The target is a winged helix-turn-helix domain-containing protein from Vitreoscilla sp.

Target sequence: MEQVCMNSNSNQASTSHTKAILAYMQQGHALTSLDALRLFGCLRLAARIADIKALGYPVHTRKIKVGGKTVAQYSLFSGE

Starting antibody Fv, numbered sequentially along each chain: VH: QVQLQQSGPDVVRPGVSVKISCKGSGYTFTDHLMHWVKQSHAKSLEWIGVIRPSNGRTKYNQKFKGKAAITVDKSSSTAYLELARLTSEDSAIYYCASPGGLTPMAYWGQGTSVTVSS VL: DIVLTQSPATLSVTPGDSVSLSCRASQTKVILMHWYQQKSHESPRLLIKYDDELASGIPSRFSGSGSGTDFTLSINSVETEDFGMYFCQQALQMPLTFGAGTKLELK

Predicted complex (target, then binder):
């Protein structure tokens, strides 16, 4: 997967994360907070998801198990 | 290589419907969203909507609700665009497009011309 | 909906000229912009992704710049193969929208 470089100054970080995460999800990918941290350095995925919803994207939240822990996984256009 | 192959041109009468196909190859069809775009007068591009092939969920541009229906057949790796109750305003070239490299429309089909003739 | 206004509508140039094509968004927020080239009788071709990053295989004479509401596609030393339509497209807010295009043509 091609990774977007998001090394901008601190007052642009949340906007840069929103753009990178949205671009990733627009592929058809789903992600968890760990994925967001690893791929984009994003520590606040839920806040970025709220931003993406405000942009008009239907975001589906699925609960999955990772290492015995239940975590949220987010994807576009997956609502049931 | 990623390839999107669309069905051939259609000339149809007003009031009928048409169904355009877009077969994806060179990638896992169900891994990526599929978009449809209308091009009128060879200049104006309008996003019609998007489908998630793995579950068939769609999101439409409000302008095309009631006009367009996007579906998939996962077993044949094919997306479809159906256009209902055609008028001359529906005469256009229709494209399917899929994402790549963190862009939503990196790969495009060759286009399908629909001509509504009275 | 985000409206994208491209200018000029037509740009007539001689090969070797350097040109800039403008795309202005109706919204003041930072925007995720892509640029496409469409030659006669062809499908659109991705040129610039993510505001300013060249797509794979695109010559370095193409560049994208801008932020906020104002974006520019630049072609340094136009070649004869560059004539055609150029569209901007925002991929930030639903619905996704395109500009009306700029036609680049031989003077």
């Amino acid at each position: 997967m091609e990774q977007v470089c998001m090394n901008s100054n601190s007052n642009q970080a949340s906007t840069s994360h929103t753009k990178a995460i949205l671009a990733y999800m627009q592929q058809g990918h789903a992600l968890t907070s760990l994925d967001a941290l690893r791929l984009f350095g994003c520590l606040r995925l839920a806040a970025r998801i709220a931003d993406i919803k405000a942009l008009g994207y239907p975001v589906h939240t699925r609960k999955i198990k990772v290492g015995g822990k239940t975590v949220a996984q987010y994807s576009l256009f997956s609502g049931e | 290589q990623v390839q999107l192959q669309q069905s051939g041109p259609d000339v149809v009468r007003p009031g009928v419907s048409v169904k355009i196909s877009c077969k994806g190859s060179g990638y896992t069809f169900t891994d990526h969203l599929m978009h449809w775009v209308k091009q009128s007068h060879a200049k104006s591009l309008e996003w019609i909507g998007v489908i998630r092939p793995s579950n068939g969920r769609t999101k439409y541009n409000q302008k095309f609700k009631g006009k367009a229906a996007i579906t998939v057949d996962k077993s044949s790796s094919t997306a479809y665009l159906e256009l209902a109750r055609l008028t001359s305003e529906d005469s256009a070239i229709y494209y399917c497009a899929s994402p790549g490299g963190l862009t939503p429309m990196a790969y495009w089909g060759q286009g399908t011309s629909v001509t509504v003739s009275s | 909906d985000i409206v994208l206004t491209q200018s000029p509508a037509t740009l007539s140039v001689t090969p070797g000229d350097s040109v800039s094509l403008s795309c202005r968004a109706s919204q003041t927020k930072v925007i995720l912009m892509h640029w496409y080239q469409q030659k006669s009788h062809e499908s659109p071709r991705l040129l610039i992704k993510y505001d300013d990053e060249l797509a794979s295989g695109i010559p370095s004479r193409f560049s994208g710049s801008g932020s906020g509401t104002d974006f520019t596609l630049s072609i340094n030393s136009v070649e004869t193969e560059d004539f055609g339509m150029y569209f901007c497209q925002q991929a930030l807010q639903m619905p996704l929208t395109f500009g009306a295009g700029t036609k680049l043509e031989l003077k």

All structures and outcomes here are model predictions, and experiments might show something different.

## Trial 1: CDR-H2 and CDR-H3

What does heavy R52K + G100S do to the starting design?

Prediction: it ranks about level, so the start remains the running best. Lysine keeps arginine's hold on target L76 and F77 but loses G28 and S78, while position 100 goes from grazing target Q27 to no lasting contact. Heavy H32 and L33 also shed contacts, and nothing explains why these losses cost so little.

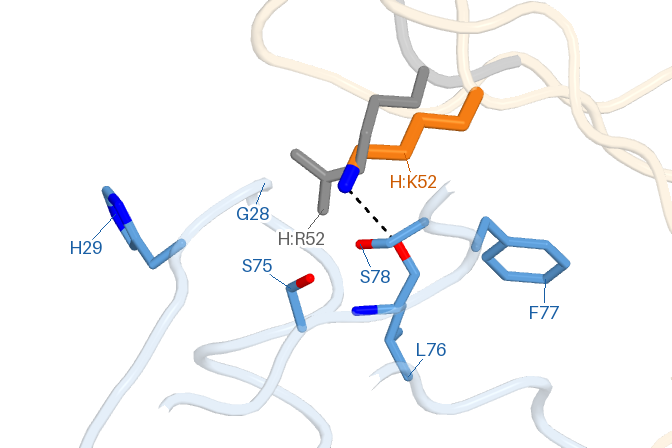
Heavy R52K near target G28, L76, F77 and S78, with the old side chain gray, the new one orange and the target blue. Throughout, dashed lines are the polar contacts of just the one model drawn; the discussion ignores those that don't recur across predictions.

## Trial 2: CDR-H1 and CDR-H3

How does heavy H32N + G100S fare?

Prediction: it comes out behind and is dropped. Heavy H32 hydrogen-bonds to the backbone of target Q27, a reach the shorter asparagine may lack. G100S was part of a neutral pair earlier, which casts suspicion on H32N, but the variant has no reliable placement to inspect.

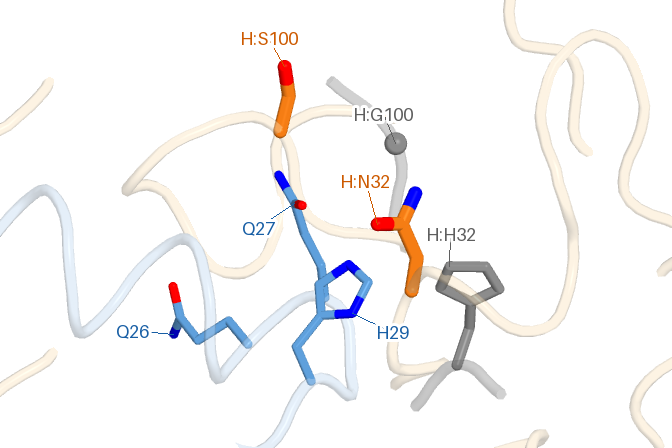
Heavy H32N and G100S beside target Q26, Q27 and H29.

## Trial 3: CDR-H3 and the light framework

What about heavy P99N + light K49R?

Prediction: the pair ranks worse, and the start stays. Heavy P99 rests against target Q27, while light K49 makes no lasting contact. Losing proline's rigid ring could loosen CDR-H3, though the modelled complex is too uncertain to confirm that.

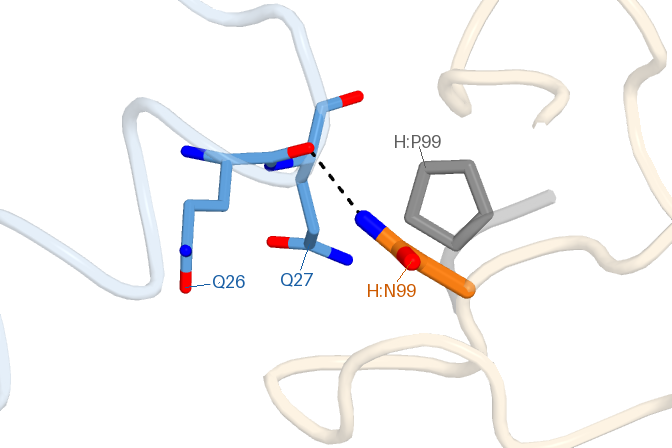
Heavy P99N next to target Q26 and Q27.

## Trial 4: CDR-H2 and CDR-L3

What happens with heavy R57N + light L92T?

Prediction: the modelled interaction gets stronger, making this the running best. Heavy R57 lay along target F77, S78 and G79; the compact, polar asparagine instead hydrogen-bonds to the G79 backbone. Light T92 still touches target L55, but its backbone bond to Y57 disappears.

The antibody also shifts. Heavy R52, N55 and L102 gain hydrogen bonds to the backbones of target F77, G79 and Q26, respectively, while heavy H32 and L33 give up contacts around Q26 to G28. The gain may come from this reseating, and neither swap can claim it alone.

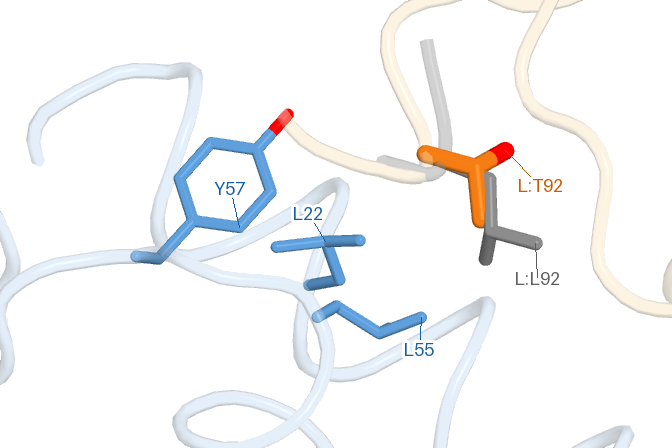
Light L92T among target L22, L55 and Y57.

## Trial 5: CDR-H1 and CDR-H2

Where does heavy L33R + N55H land?

Prediction: far behind the running best, with no dependable binding position. Heavy L33 offers target F77 a greasy surface, which arginine would replace with a long, charged chain. Histidine may also be a poor fit for heavy N55's bond to the target G79 backbone. Both swaps are discarded.

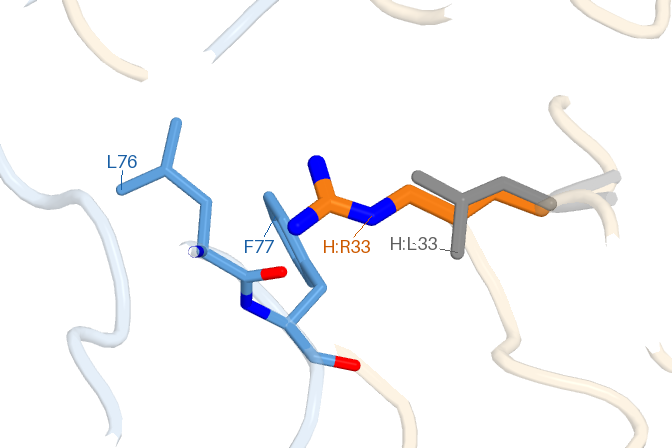
Heavy L33R, overlaid on the earlier pose, by target L76 and F77.

## Trial 6: CDR-H2 and CDR-L1

What is the effect of heavy N55V + light L32F?

Prediction: the pair underperforms badly in silico and is set aside. Valine's side chain cannot hydrogen-bond to target G79 as asparagine does. Light L32 nestles against target K19, L22 and A23, where a rigid ring might crowd the helix. With the docking unresolved, either could be responsible.

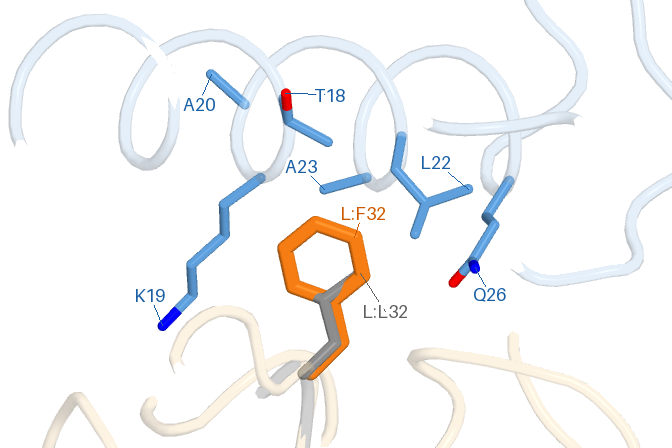
Light L32F, overlaid on the earlier pose, near target K19, L22 and A23.

## Trial 7: CDR-L2 and CDR-L3

How does light Y50A + T92K compare?

Prediction: it ranks much worse, so neither swap stays. Light Y50 covers target A23, Q26 and Q27, a surface alanine is too small to span. Lysine at light 92 would bring charge up to hydrophobic target L55. Both are plausible costs, though the model cannot settle on a complex.

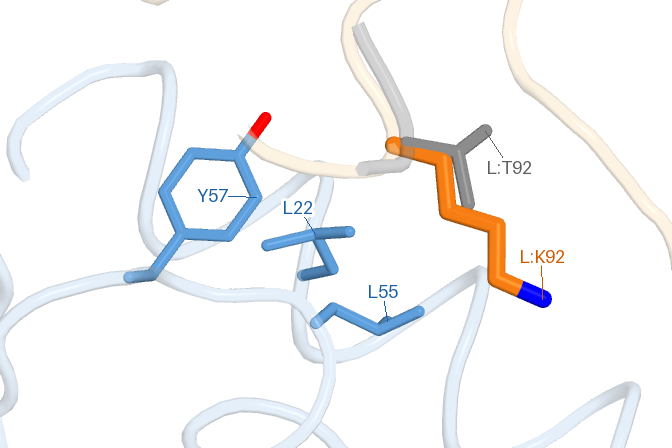
Light T92K, overlaid on the earlier pose, facing target L22, L55 and Y57.

## Trial 8: CDR-L2 and CDR-L3

What comes of light Y50F + A91D?

Prediction: the modelled interaction gets far weaker, and the pair is rejected. Phenylalanine removes only tyrosine's hydroxyl. Light A91 sits close enough to bond to target Q26 and Y57 through its backbone, so aspartate might bury a charge there. That looks like the harsher change, but no trustworthy structure emerges to check.

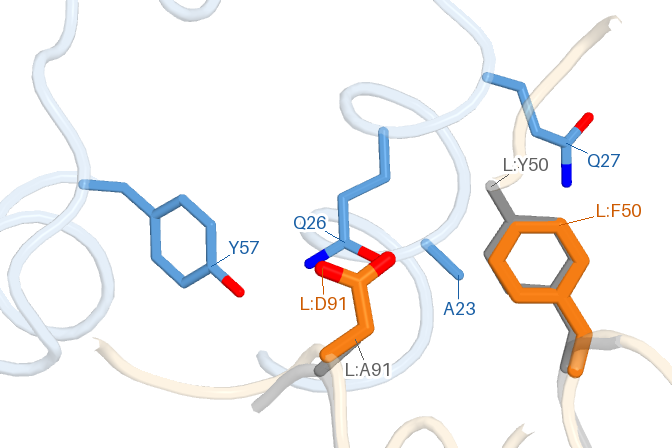
Light Y50F and A91D, overlaid on the earlier pose, with target A23, Q26, Q27 and Y57.

## Trial 9: CDR-L1 and CDR-L3

How does light L32F + T92S turn out?

Prediction: it is expected to hurt greatly and is left out. Serine lacks a methyl group that threonine can offer target L55. L32F has now appeared in two variants with doubtful docking, consistent with crowding at target K19, L22 and A23, though it is never tested alone.

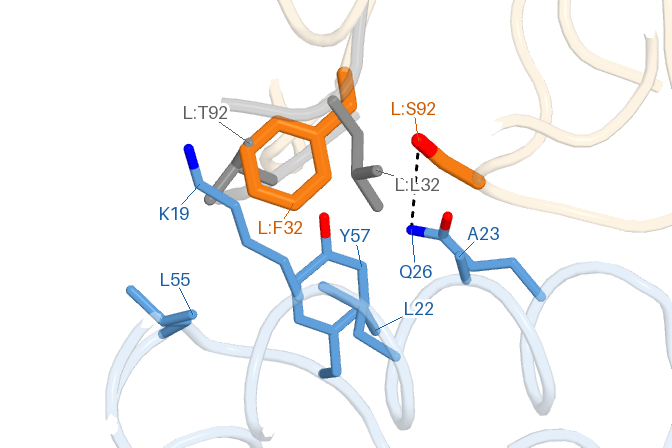
Light L32F and T92S near target K19, L22, A23 and L55.

## Trial 10: CDR-H2 and CDR-L3

What does heavy R52K + light T92F bring?

Prediction: it comes out far ahead and becomes the running best. Where threonine touched only target L55, phenylalanine spreads across T18, K19, L22 and L55, and the backbone bond to target Y57 returns. A broad ring suits this patch of leucines and, presumably, lysine's hydrocarbon stem.

Heavy K52 lies against target F77 and S78 without arginine's hydrogen bond to F77, and heavy T103 loses its packing against target Q26. Since R52K was in a neutral pair earlier, the ring is the likelier source of the gain, although the swaps are not separated.

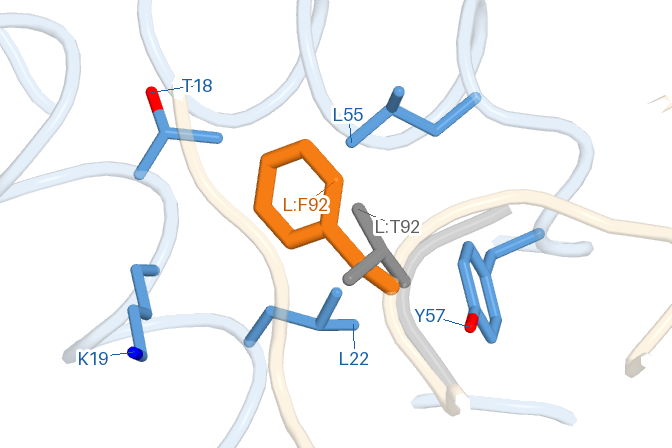
Light T92F among target T18, K19, L22, L55 and Y57.

## Trial 11: CDR-H2 and CDR-L3

What happens with heavy K59R + light F92I?

Prediction: the design ranks far worse, and both swaps are dropped. Heavy K59 bonds to the target G56 backbone and leans on F77; arginine keeps the charge but changes the geometry. Isoleucine probably cannot cover the span from target T18 to L55 as the ring does. The variant's placement remains uncertain.

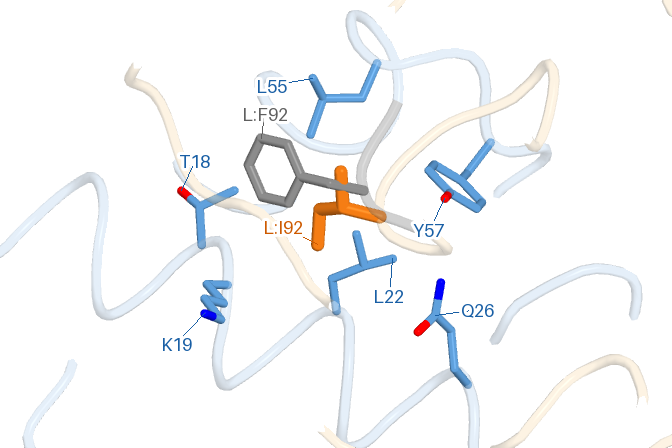
Light F92I, overlaid on the earlier pose, near target T18, K19, L22 and L55.

## Trial 12: CDR-H3 and CDR-L2

How does heavy T103Q + light Y50L fare?

Prediction: it falls far behind, leaving the running best unchanged. Heavy T103 hydrogen-bonds to target Q26, and the longer glutamine could overshoot. Leucine lacks the flat face that light Y50 presents to target A23 and Q27. No convincing complex forms to distinguish these explanations.

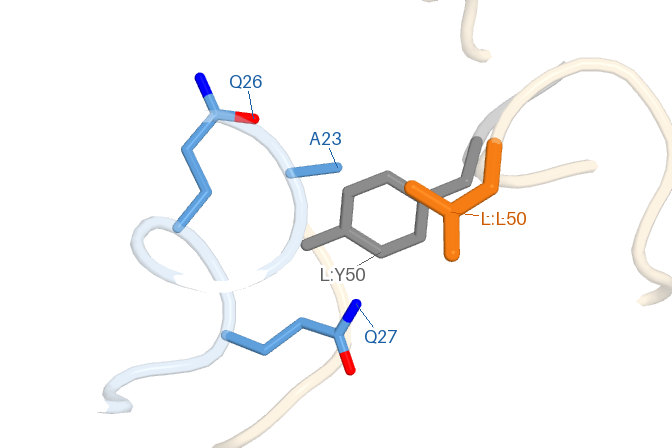
Light Y50L, overlaid on the earlier pose, beside target A23, Q26 and Q27.

## Trial 13: CDR-L1 and CDR-L3

Where does light L32V + F92M land?

Prediction: it underperforms heavily in silico, with no settled docking, and is discarded. Both original side chains touch target K19. Valine shortens the reach toward K19 and A23, and methionine trades a rigid ring for a flexible chain. Staying hydrophobic is apparently not enough here.

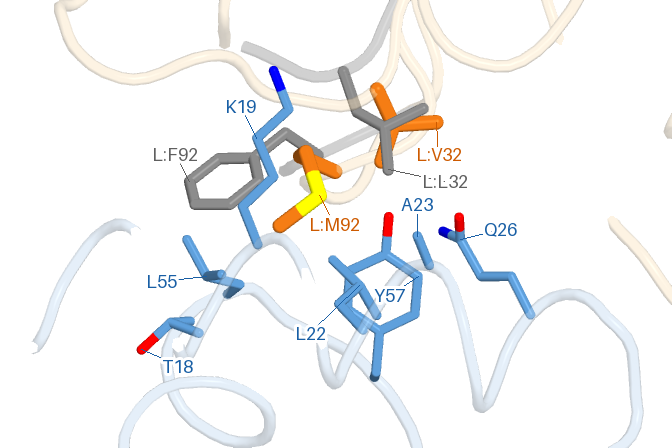
Light L32V and F92M, overlaid on the earlier pose, around target K19, L22, A23 and L55.

## Trial 14: CDR-H1 and CDR-L2

What about heavy L33I + light Y50H?

Prediction: the modelled interaction weakens sharply, so the running best holds. Isoleucine moves the branch point of the side chain meeting target F77, while histidine offers target A23 and Q27 a smaller, more polar ring. Either might disturb the fit, but the resulting arrangement is too doubtful to read.

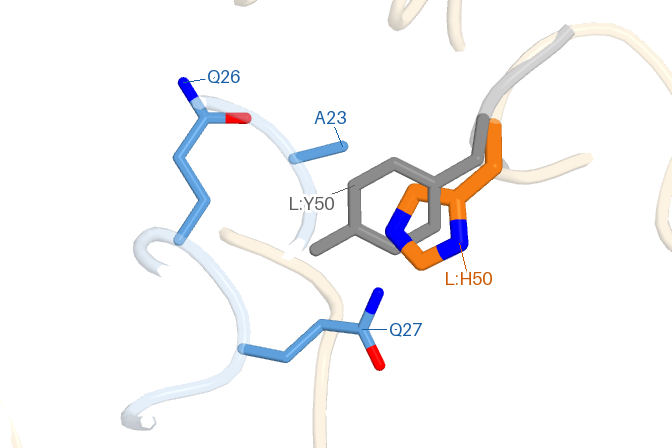
Light Y50H, overlaid on the earlier pose, next to target A23, Q26 and Q27.

## Trial 15: CDR-L3

What comes of light F92V + L96I?

Prediction: the pair is expected to hurt substantially and is not kept. Light L96 only brushes target Y57, whereas F92 bridges target T18, K19, L22 and L55. Shrinking that ring to valine is the more obvious suspect, though the model finds no clear binding position.

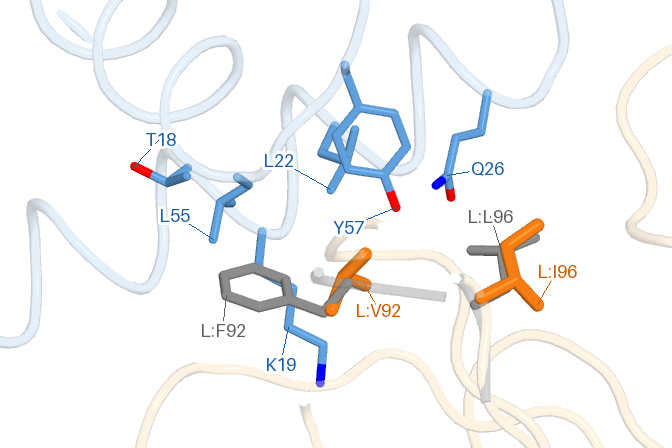
Light F92V and L96I, overlaid on the earlier pose, near target K19, L22, L55 and Y57.

## Trial 16: CDR-H2 and CDR-H3

What is the effect of heavy T58I + M105L?

Prediction: it ranks better and becomes the running best. Heavy T58 only grazed target F77, and neither new side chain makes lasting contact with the target. Elsewhere, heavy T103 regains its packing against target Q26, and light Y50 gains a hydrogen bond to the Q26 backbone. The swaps may act indirectly by adjusting the loops.

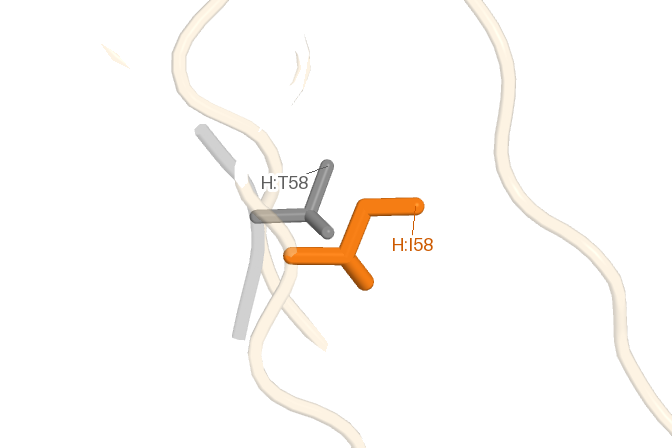
Heavy T58I, with no target residue close enough to be drawn.

## The design and its target

The overall best carries heavy R52K + R57N + T58I + M105L and light L92F. It comes out far ahead of the start in the prediction, with a confidently modelled interface.

Final sequence: VH: QVQLQQSGPDVVRPGVSVKISCKGSGYTFTDHLMHWVKQSHAKSLEWIGVIKPSNGNIKYNQKFKGKAAITVDKSSSTAYLELARLTSEDSAIYYCASPGGLTPLAYWGQGTSVTVSS VL: DIVLTQSPATLSVTPGDSVSLSCRASQTKVILMHWYQQKSHESPRLLIKYDDELASGIPSRFSGSGSGTDFTLSINSVETEDFGMYFCQQAFQMPLTFGAGTKLELK

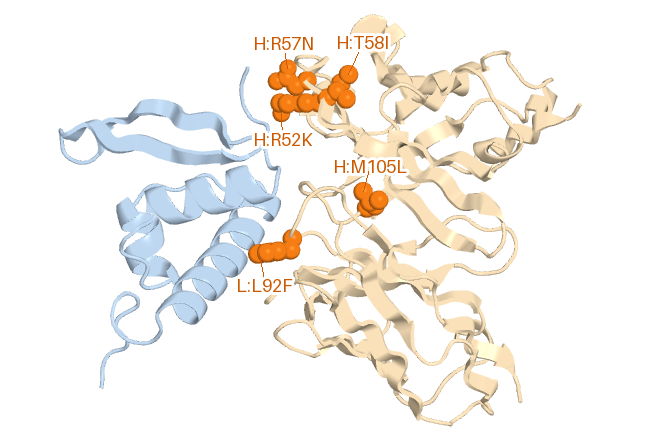
The whole final complex, with the target pale blue, the binder pale orange and side chains changed from the start as orange spheres.

On the light chain, the predictions favor a broad aromatic ring at 92, covering target T18, K19, L22 and L55. Beside it, V30 and L32 supply nonpolar contact with target K19, and acidic D51 pairs with its charge. Target Q26 is a hub, met by light Y50 and A91 and heavy L102 and T103, while light M94 lies across target G56, Y57 and F77.

On the heavy chain, the favored pattern surrounds target F77 with hydrophobic L33, V50 and L102. Polar side chains engage the target's exposed backbone: K52 at F77, N55 at G79, N57 at E80 and K59 at G56.

The predictions argue against giving up the light F92 ring, replacing light Y50, resizing light L32, changing heavy L33 or N55, or putting charge at light 91 or 92. Every swap was tested with a partner, so these are cautions drawn from pairs rather than verdicts on single residues.